# Substitutions in a nanobody directed at a HicB antitoxin

The binder covered a surface where a helix lay beside a short strand and its neighboring loops. The helix offered nonpolar side chains followed by acidic ones, while the strand offered backbone groups for hydrogen bonding. This surface belonged to a HicB family antitoxin from a type II toxin-antitoxin system of Erythrobacteraceae.

Target sequence: MPQQFYPAILYPSDQDGLFGVVVPGINVNVSASSEEAALQMAAAVLQDVIDDLASDDAGIPQPLKRADIEPNGGTIVLLPATMPGQSKRINITMDEDLIRRIDTVASNRSAFLASAARAQLAARG

Starting nanobody: QVQLQESGGGLVQPGGSLRLSCAASGTNIGLVQMGWYRQAPGKERELVASIVRSSPIQYAESVEGRFTISRDNVKNTLYLQMNSLKPEDTAMYYCRDFFHKSWGQGTQVTVSS

All structures and binding changes described here were computed rather than measured. Numbering runs sequentially along each chain, not by an antibody convention, and every substitution was in the binder.

Initially, the binder's CDR2 loop lay along the target helix: V52 and Q58 met target M41, S54 hydrogen-bonded to target D48, and R53 formed a salt bridge with target D52. Binder Q33 in CDR1, with F98 and F99 in CDR3, addressed the strand. Each mutant was compared with the baseline, the leading design at that point.

## P56G + F99N

In the model, P56G + F99N rendered the binder much stickier toward the target. In CDR3, F99 had rested against target N29, whereas asparagine hydrogen-bonded to that residue's backbone. In CDR2, position 56 only grazed the helix before and after, but binder S55 took over from S54 in hydrogen bonding to target D48. Flexible glycine may have let the loop settle, although neither substitution was tested alone. This mutant became the baseline.

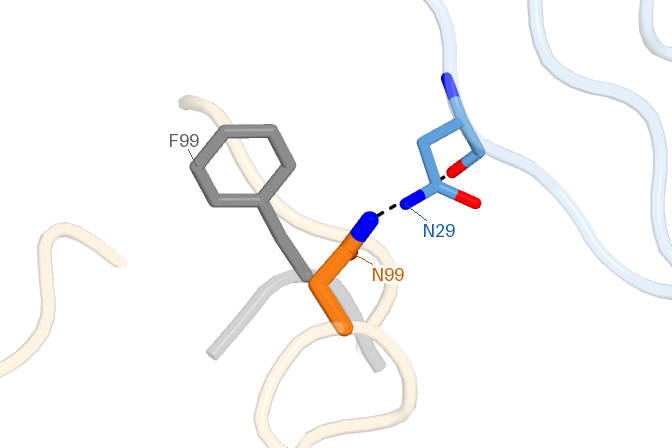
F99N is shown beside target N29, with the old side chain gray, the new one orange and target residues blue. Here and below, any dashes link polar atoms that lie close in one sampled model; the text goes by what most predictions agree on, which may be fewer bonds.

## R53L

There was reason to expect that R53L would make binding weaker. In CDR2, arginine had lain across target V45, D48 and V49 and paired with D52. Leucine retained only the D48 contact, and binder V52 and N99 also lost interactions. A shorter, uncharged side chain apparently could not serve both the nonpolar and acidic parts of the helix. R53 was kept.

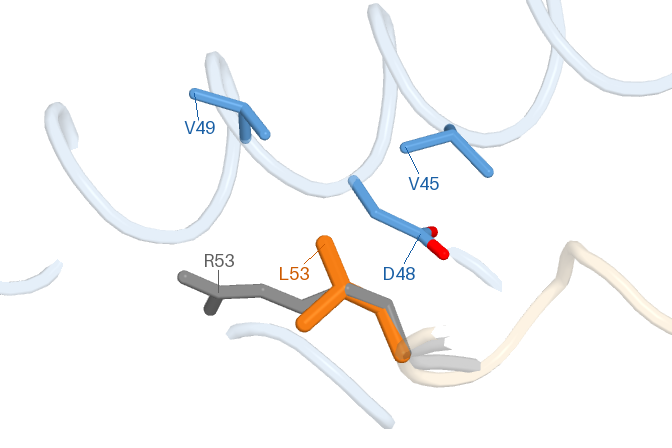
R53L is shown with target V45, D48 and V49, the old binder overlaid on the new pose.

## Q33R + R53K + R96N

Next came Q33R + R53K + R96N, which was predicted to hurt binding greatly. Binder Q33 had hydrogen-bonded to the backbone of target S31, while R53 and CDR3's R96 had formed salt bridges with target D52 and D16, respectively. The mutant could not be placed reliably. Lysine preserved the charge at 53, but with all three interactions disturbed together, blame could not be assigned. The baseline stood.

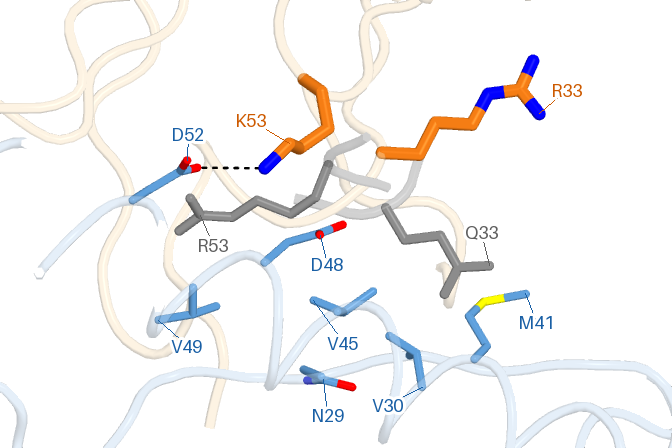
R53K and Q33R are shown with target N29, V30, M41, V45, D48, V49 and D52.

## F98R + N99L

According to the structural model, F98R + N99L decreased binding sharply. In CDR3, arginine traded phenylalanine's nonpolar contact with target L18 for a hydrogen bond to target S31. Leucine still touched target N29 but lacked a polar side chain to bond with its backbone, and binder Q58 lost a hydrogen bond to S31. The new interaction evidently did not repay these losses, and the pair was discarded.

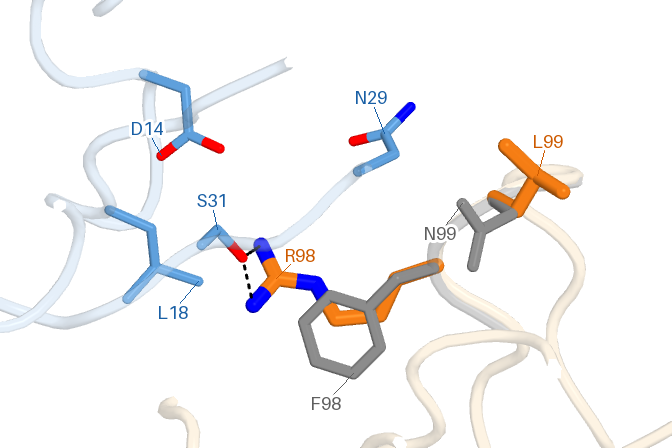
F98R and N99L appear with target D14, L18, N29 and S31, the old binder overlaid on the new pose.

## L31R

In the prediction, L31R left the binder about as sticky as before. This CDR1 leucine had only brushed target N27, and arginine found no lasting partner. The position was probably too peripheral for the added charge to matter. The baseline retained leucine.

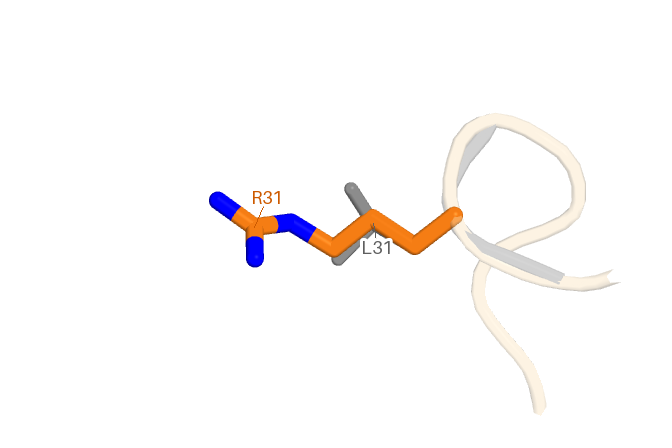
L31R is shown with the old binder overlaid on the new pose and no target residue near enough to draw.

## R53G

R53G was expected to make binding far weaker. Glycine removed both the salt bridge to target D52 and the hydrocarbon chain that had covered target V45 and V49, and the model found no dependable placement. Leucine had preserved some contact and cost less, suggesting that arginine contributed through its bulk as well as its charge. R53 stayed.

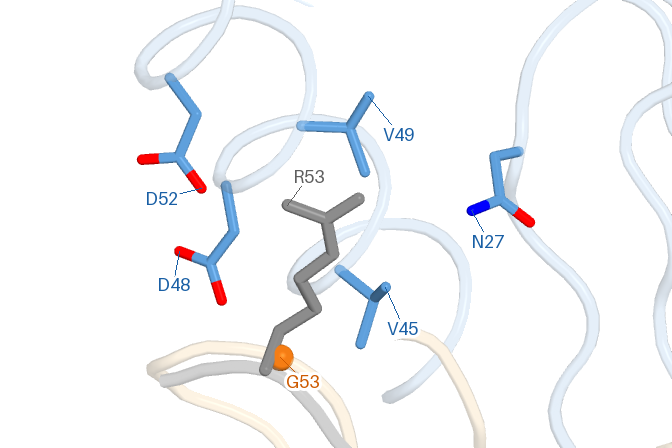
R53G appears with target N27, V45, D48, V49 and D52, the mutant overlaid on the earlier pose.

## V52L + S54K + S55H

Consider V52L + S54K + S55H, which was predicted to help binding. The binder shifted on the target. Leucine kept valine's contact with target V45 but gave up V30 and M41, and binder Q33 now reached M41. K54 preserved serine's backbone hydrogen bond to target D48, while H55 kept the hydrogen bonds to D48 and also lay against it. Binder N99 lost its bond to target N29.

Closer fit around D48 and added positive charge near an acidic surface may have contributed, but no single substitution could be credited. All three CDR2 changes entered the baseline.

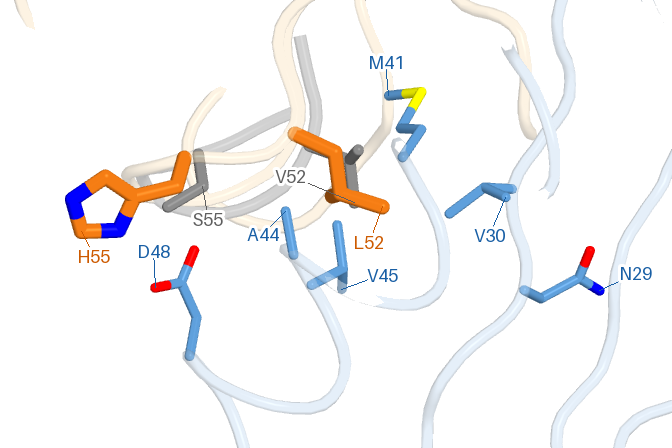
V52L and S55H are shown with target N29, V30, M41, A44, V45 and D48.

## G56S

The structural model indicated that G56S decreased binding severely. Binder G56 had skimmed target M41, A44, V45 and D48, and with serine no credible complex emerged. Even a small side chain may have crowded the helix, or the loop may have needed a backbone conformation that favors glycine. Light contact therefore did not imply freedom to substitute, and glycine was retained.

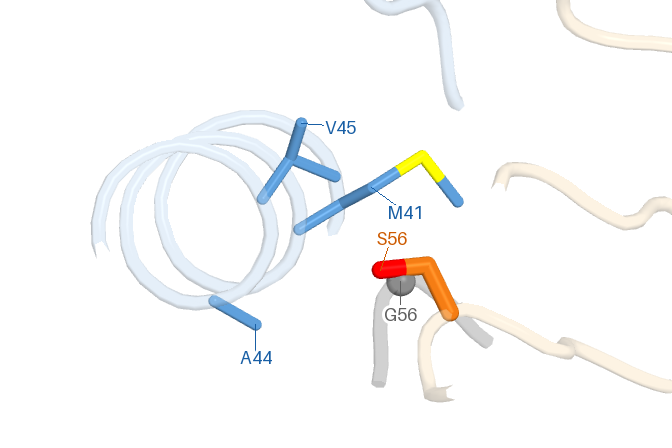
G56S is shown with target M41, A44 and V45.

## Q58E

As modelled, Q58E rendered the binder stickier toward the target. This CDR2 glutamine had touched target A32 and hydrogen-bonded to the backbones of S31 and S33. Glutamate gave up S31 but bonded to both the backbone and side chain of S33, while nestling against A32 and A37. Binder Q33 lost contact with target M41. A carboxylate is a strong hydrogen-bond acceptor, which plausibly suited the donors on S33. E58 joined the baseline.

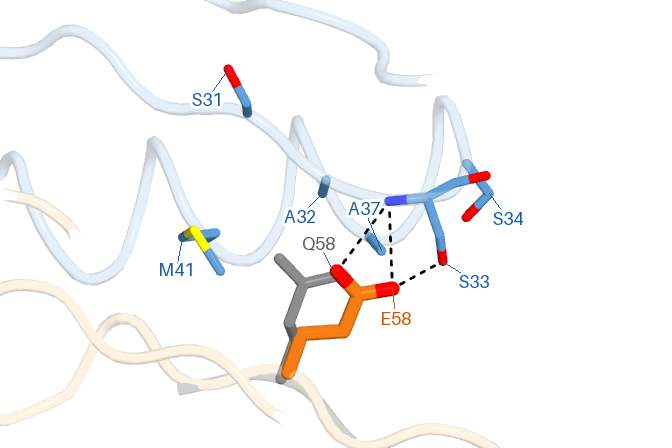
Q58E is shown with target S31, A32, S33, S34, A37 and M41.

## L52A + G56A + I57L

There were grounds to expect that L52A + G56A + I57L would make binding much weaker. A52 met target M41 instead of V45, A56 also pressed against M41, and position 57 still only grazed it. Meanwhile, binder H55 lost its interactions with target D48. A smaller residue at 52 and a larger one at 56 may have displaced the loop. The baseline was unchanged.

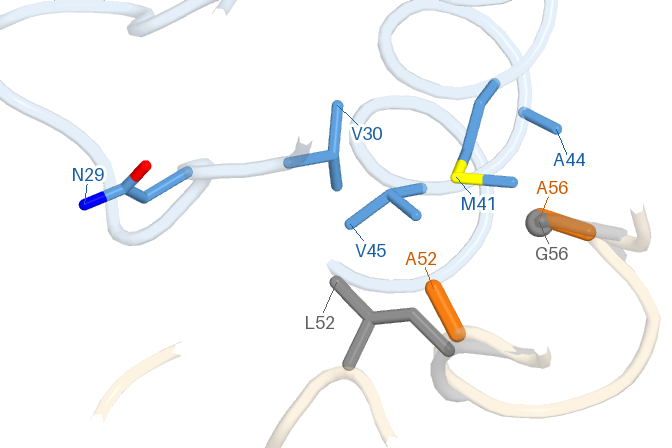
L52A and G56A are shown with target N29, V30, M41, A44 and V45.

## I57L

Now take I57L alone, which was predicted to make little difference to binding. Both isomers made only glancing contact with target M41. This implicated L52A, G56A or their combination in the preceding loss, without separating them. Isoleucine remained in the baseline.

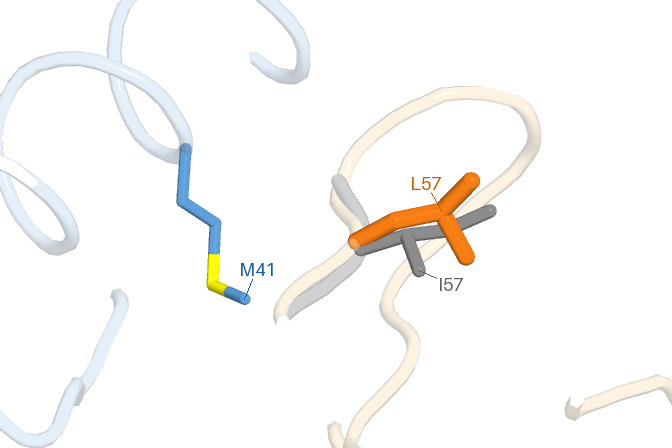
I57L is shown beside target M41.

## R53Y + G56D + F98L

According to the model, R53Y + G56D + F98L greatly decreased binding. The binder could not be positioned with confidence. Tyrosine lacked the charge that had paired with target D52, aspartate put an acid where glycine had approached target D48, and leucine replaced the ring that had met target L18. The CDR2 changes offered sufficient explanation, leaving the effect of F98L unknown. None was adopted.

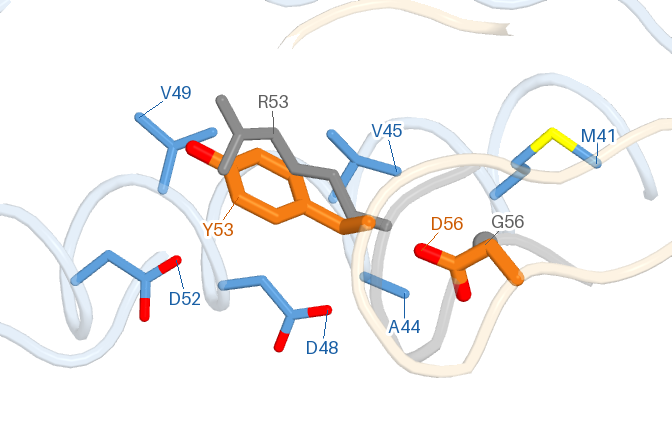
R53Y and G56D are shown with target M41, A44, V45, D48, V49 and D52.

## R53H + G56Y + E58K

In the calculation, R53H + G56Y + E58K rendered the binder far less sticky. No reliable binding arrangement was found. Histidine, shorter than arginine and mostly neutral, was a poor candidate for pairing with target D52. Tyrosine added bulk beside the helix, and lysine could not accept the hydrogen bonds glutamate had received from target S33. Any of these could have contributed, and the baseline stood.

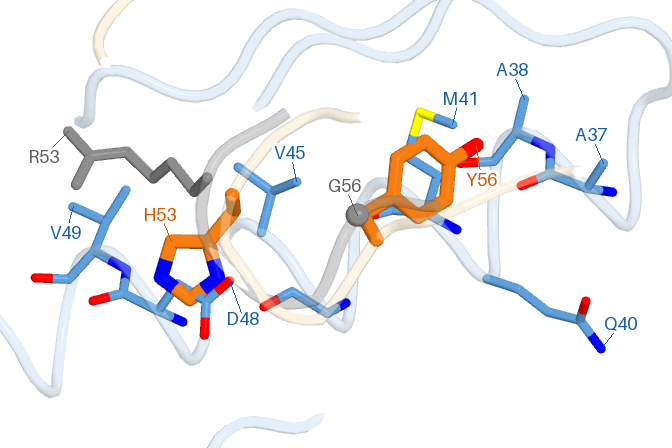
R53H and G56Y appear with target A37, A38, Q40, M41, A44, V45, D48 and V49, the mutant overlaid on the earlier pose.

## K54Y

There was reason to expect that K54Y would weaken binding. Tyrosine kept the backbone hydrogen bond to target D48, lay against D48 and D52, and added a hydrogen bond to D52. These contacts did not explain the decline. Lysine may have supplied a longer-range attraction to the acidic patch, and it was kept.

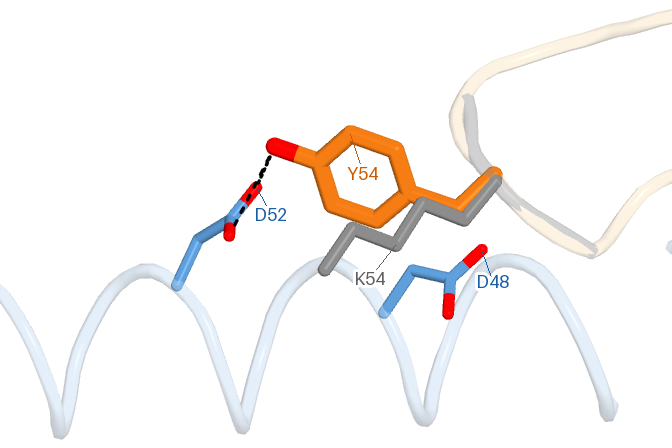
K54Y is shown with target D48 and D52.

## L52F + G56R + R96W

Turn to L52F + G56R + R96W, which was predicted to hurt binding badly. The model could not settle on a complex. Phenylalanine enlarged the residue facing target V45, arginine replaced the glycine beside the helix, and tryptophan removed the charge that had paired with target D16. Crowding and the lost salt bridge were both plausible causes. The mutant was set aside.

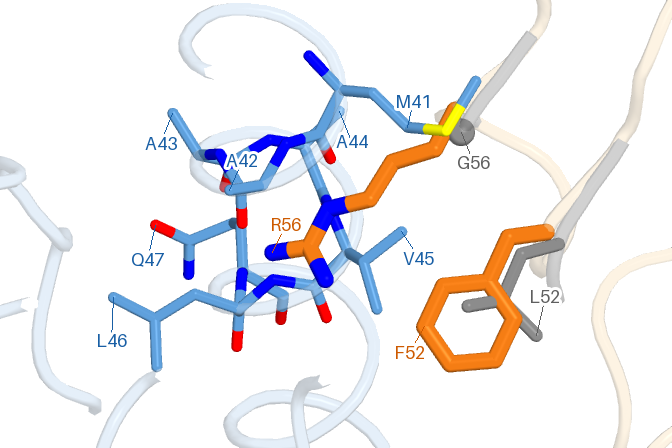
L52F and G56R appear with target M41 through Q47, the mutant overlaid on the earlier pose.

## K54R + G56F

According to the structural model, K54R + G56F decreased binding markedly. F56 lay against target A44, V45 and D48, but binder positions 54 and 55 lost their backbone hydrogen bonds to D48. Binder R53 gained a salt bridge with D48 while leaving target V49. The ring may have wedged the loop away, although K54R was not tested separately. Neither substitution was kept.

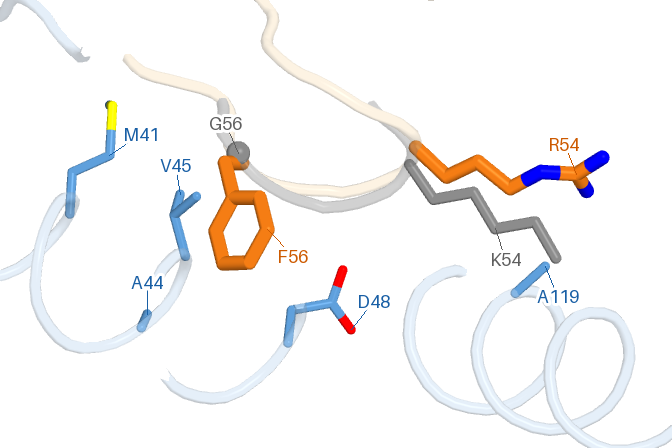
G56F and K54R appear with target M41, A44, V45, D48 and A119, the old binder overlaid on the new pose.

## S50D + R53Y

S50D + R53Y was predicted to render the binder much less sticky. Its placement became uncertain. In CDR2, S50 had lightly touched target M41, so aspartate introduced charge near a nonpolar side chain, while tyrosine again removed the positive partner for target D52. Their separate effects were unresolved, and the baseline was retained.

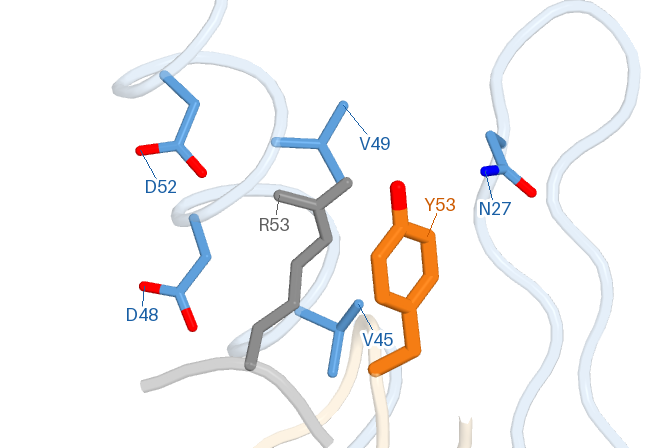
R53Y appears with target N27, V45, D48, V49 and D52, the mutant overlaid on the earlier pose.

## V52L + S54K + S55H + P56G + Q58E + F99N

The best design overall carried these six substitutions. Its interface was modelled with confidence, and its predicted binding was far better than that of the starting nanobody.

Final nanobody: QVQLQESGGGLVQPGGSLRLSCAASGTNIGLVQMGWYRQAPGKERELVASILRKHGIEYAESVEGRFTISRDNVKNTLYLQMNSLKPEDTAMYYCRDFNHKSWGQGTQVTVSS

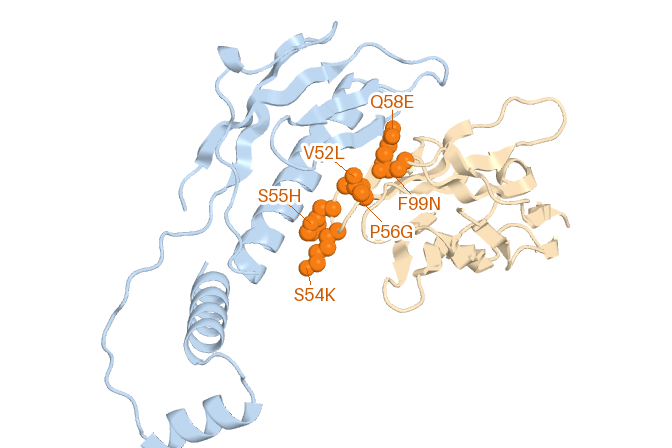
The final complex is shown with the target pale blue, the binder pale orange and the substituted side chains as orange spheres.

## What the predictions favored

Along the helix, the predictions favored a long, positive side chain at binder position 53, with arginine spanning target D48 and V49 to reach D52. They also favored glycine at 56, since every mutant that replaced it fared much worse, although only serine was tested alone. Around these, the preferred loop placed leucine at 52 against target V45, with lysine at 54 and histidine at 55 hydrogen-bonding to target D48.

Near the strand, the predictions favored an acceptor, glutamate, at binder position 58 for target S33. Binder Q33 bonded to target S31, R96 paired with target D16, and F98 covered target L18, though none was varied alone. N99 remained, but its original hydrogen bond did not. Binder positions 31 and 57 tolerated the substitutions tried without gaining from them.

The changes to avoid were shortening or neutralizing position 53, adding a side chain at 56, and exchanging lysine for tyrosine at 54. Extra contacts did not ensure better predicted binding, particularly when they came at the expense of the loop's hydrogen bonds to target D48.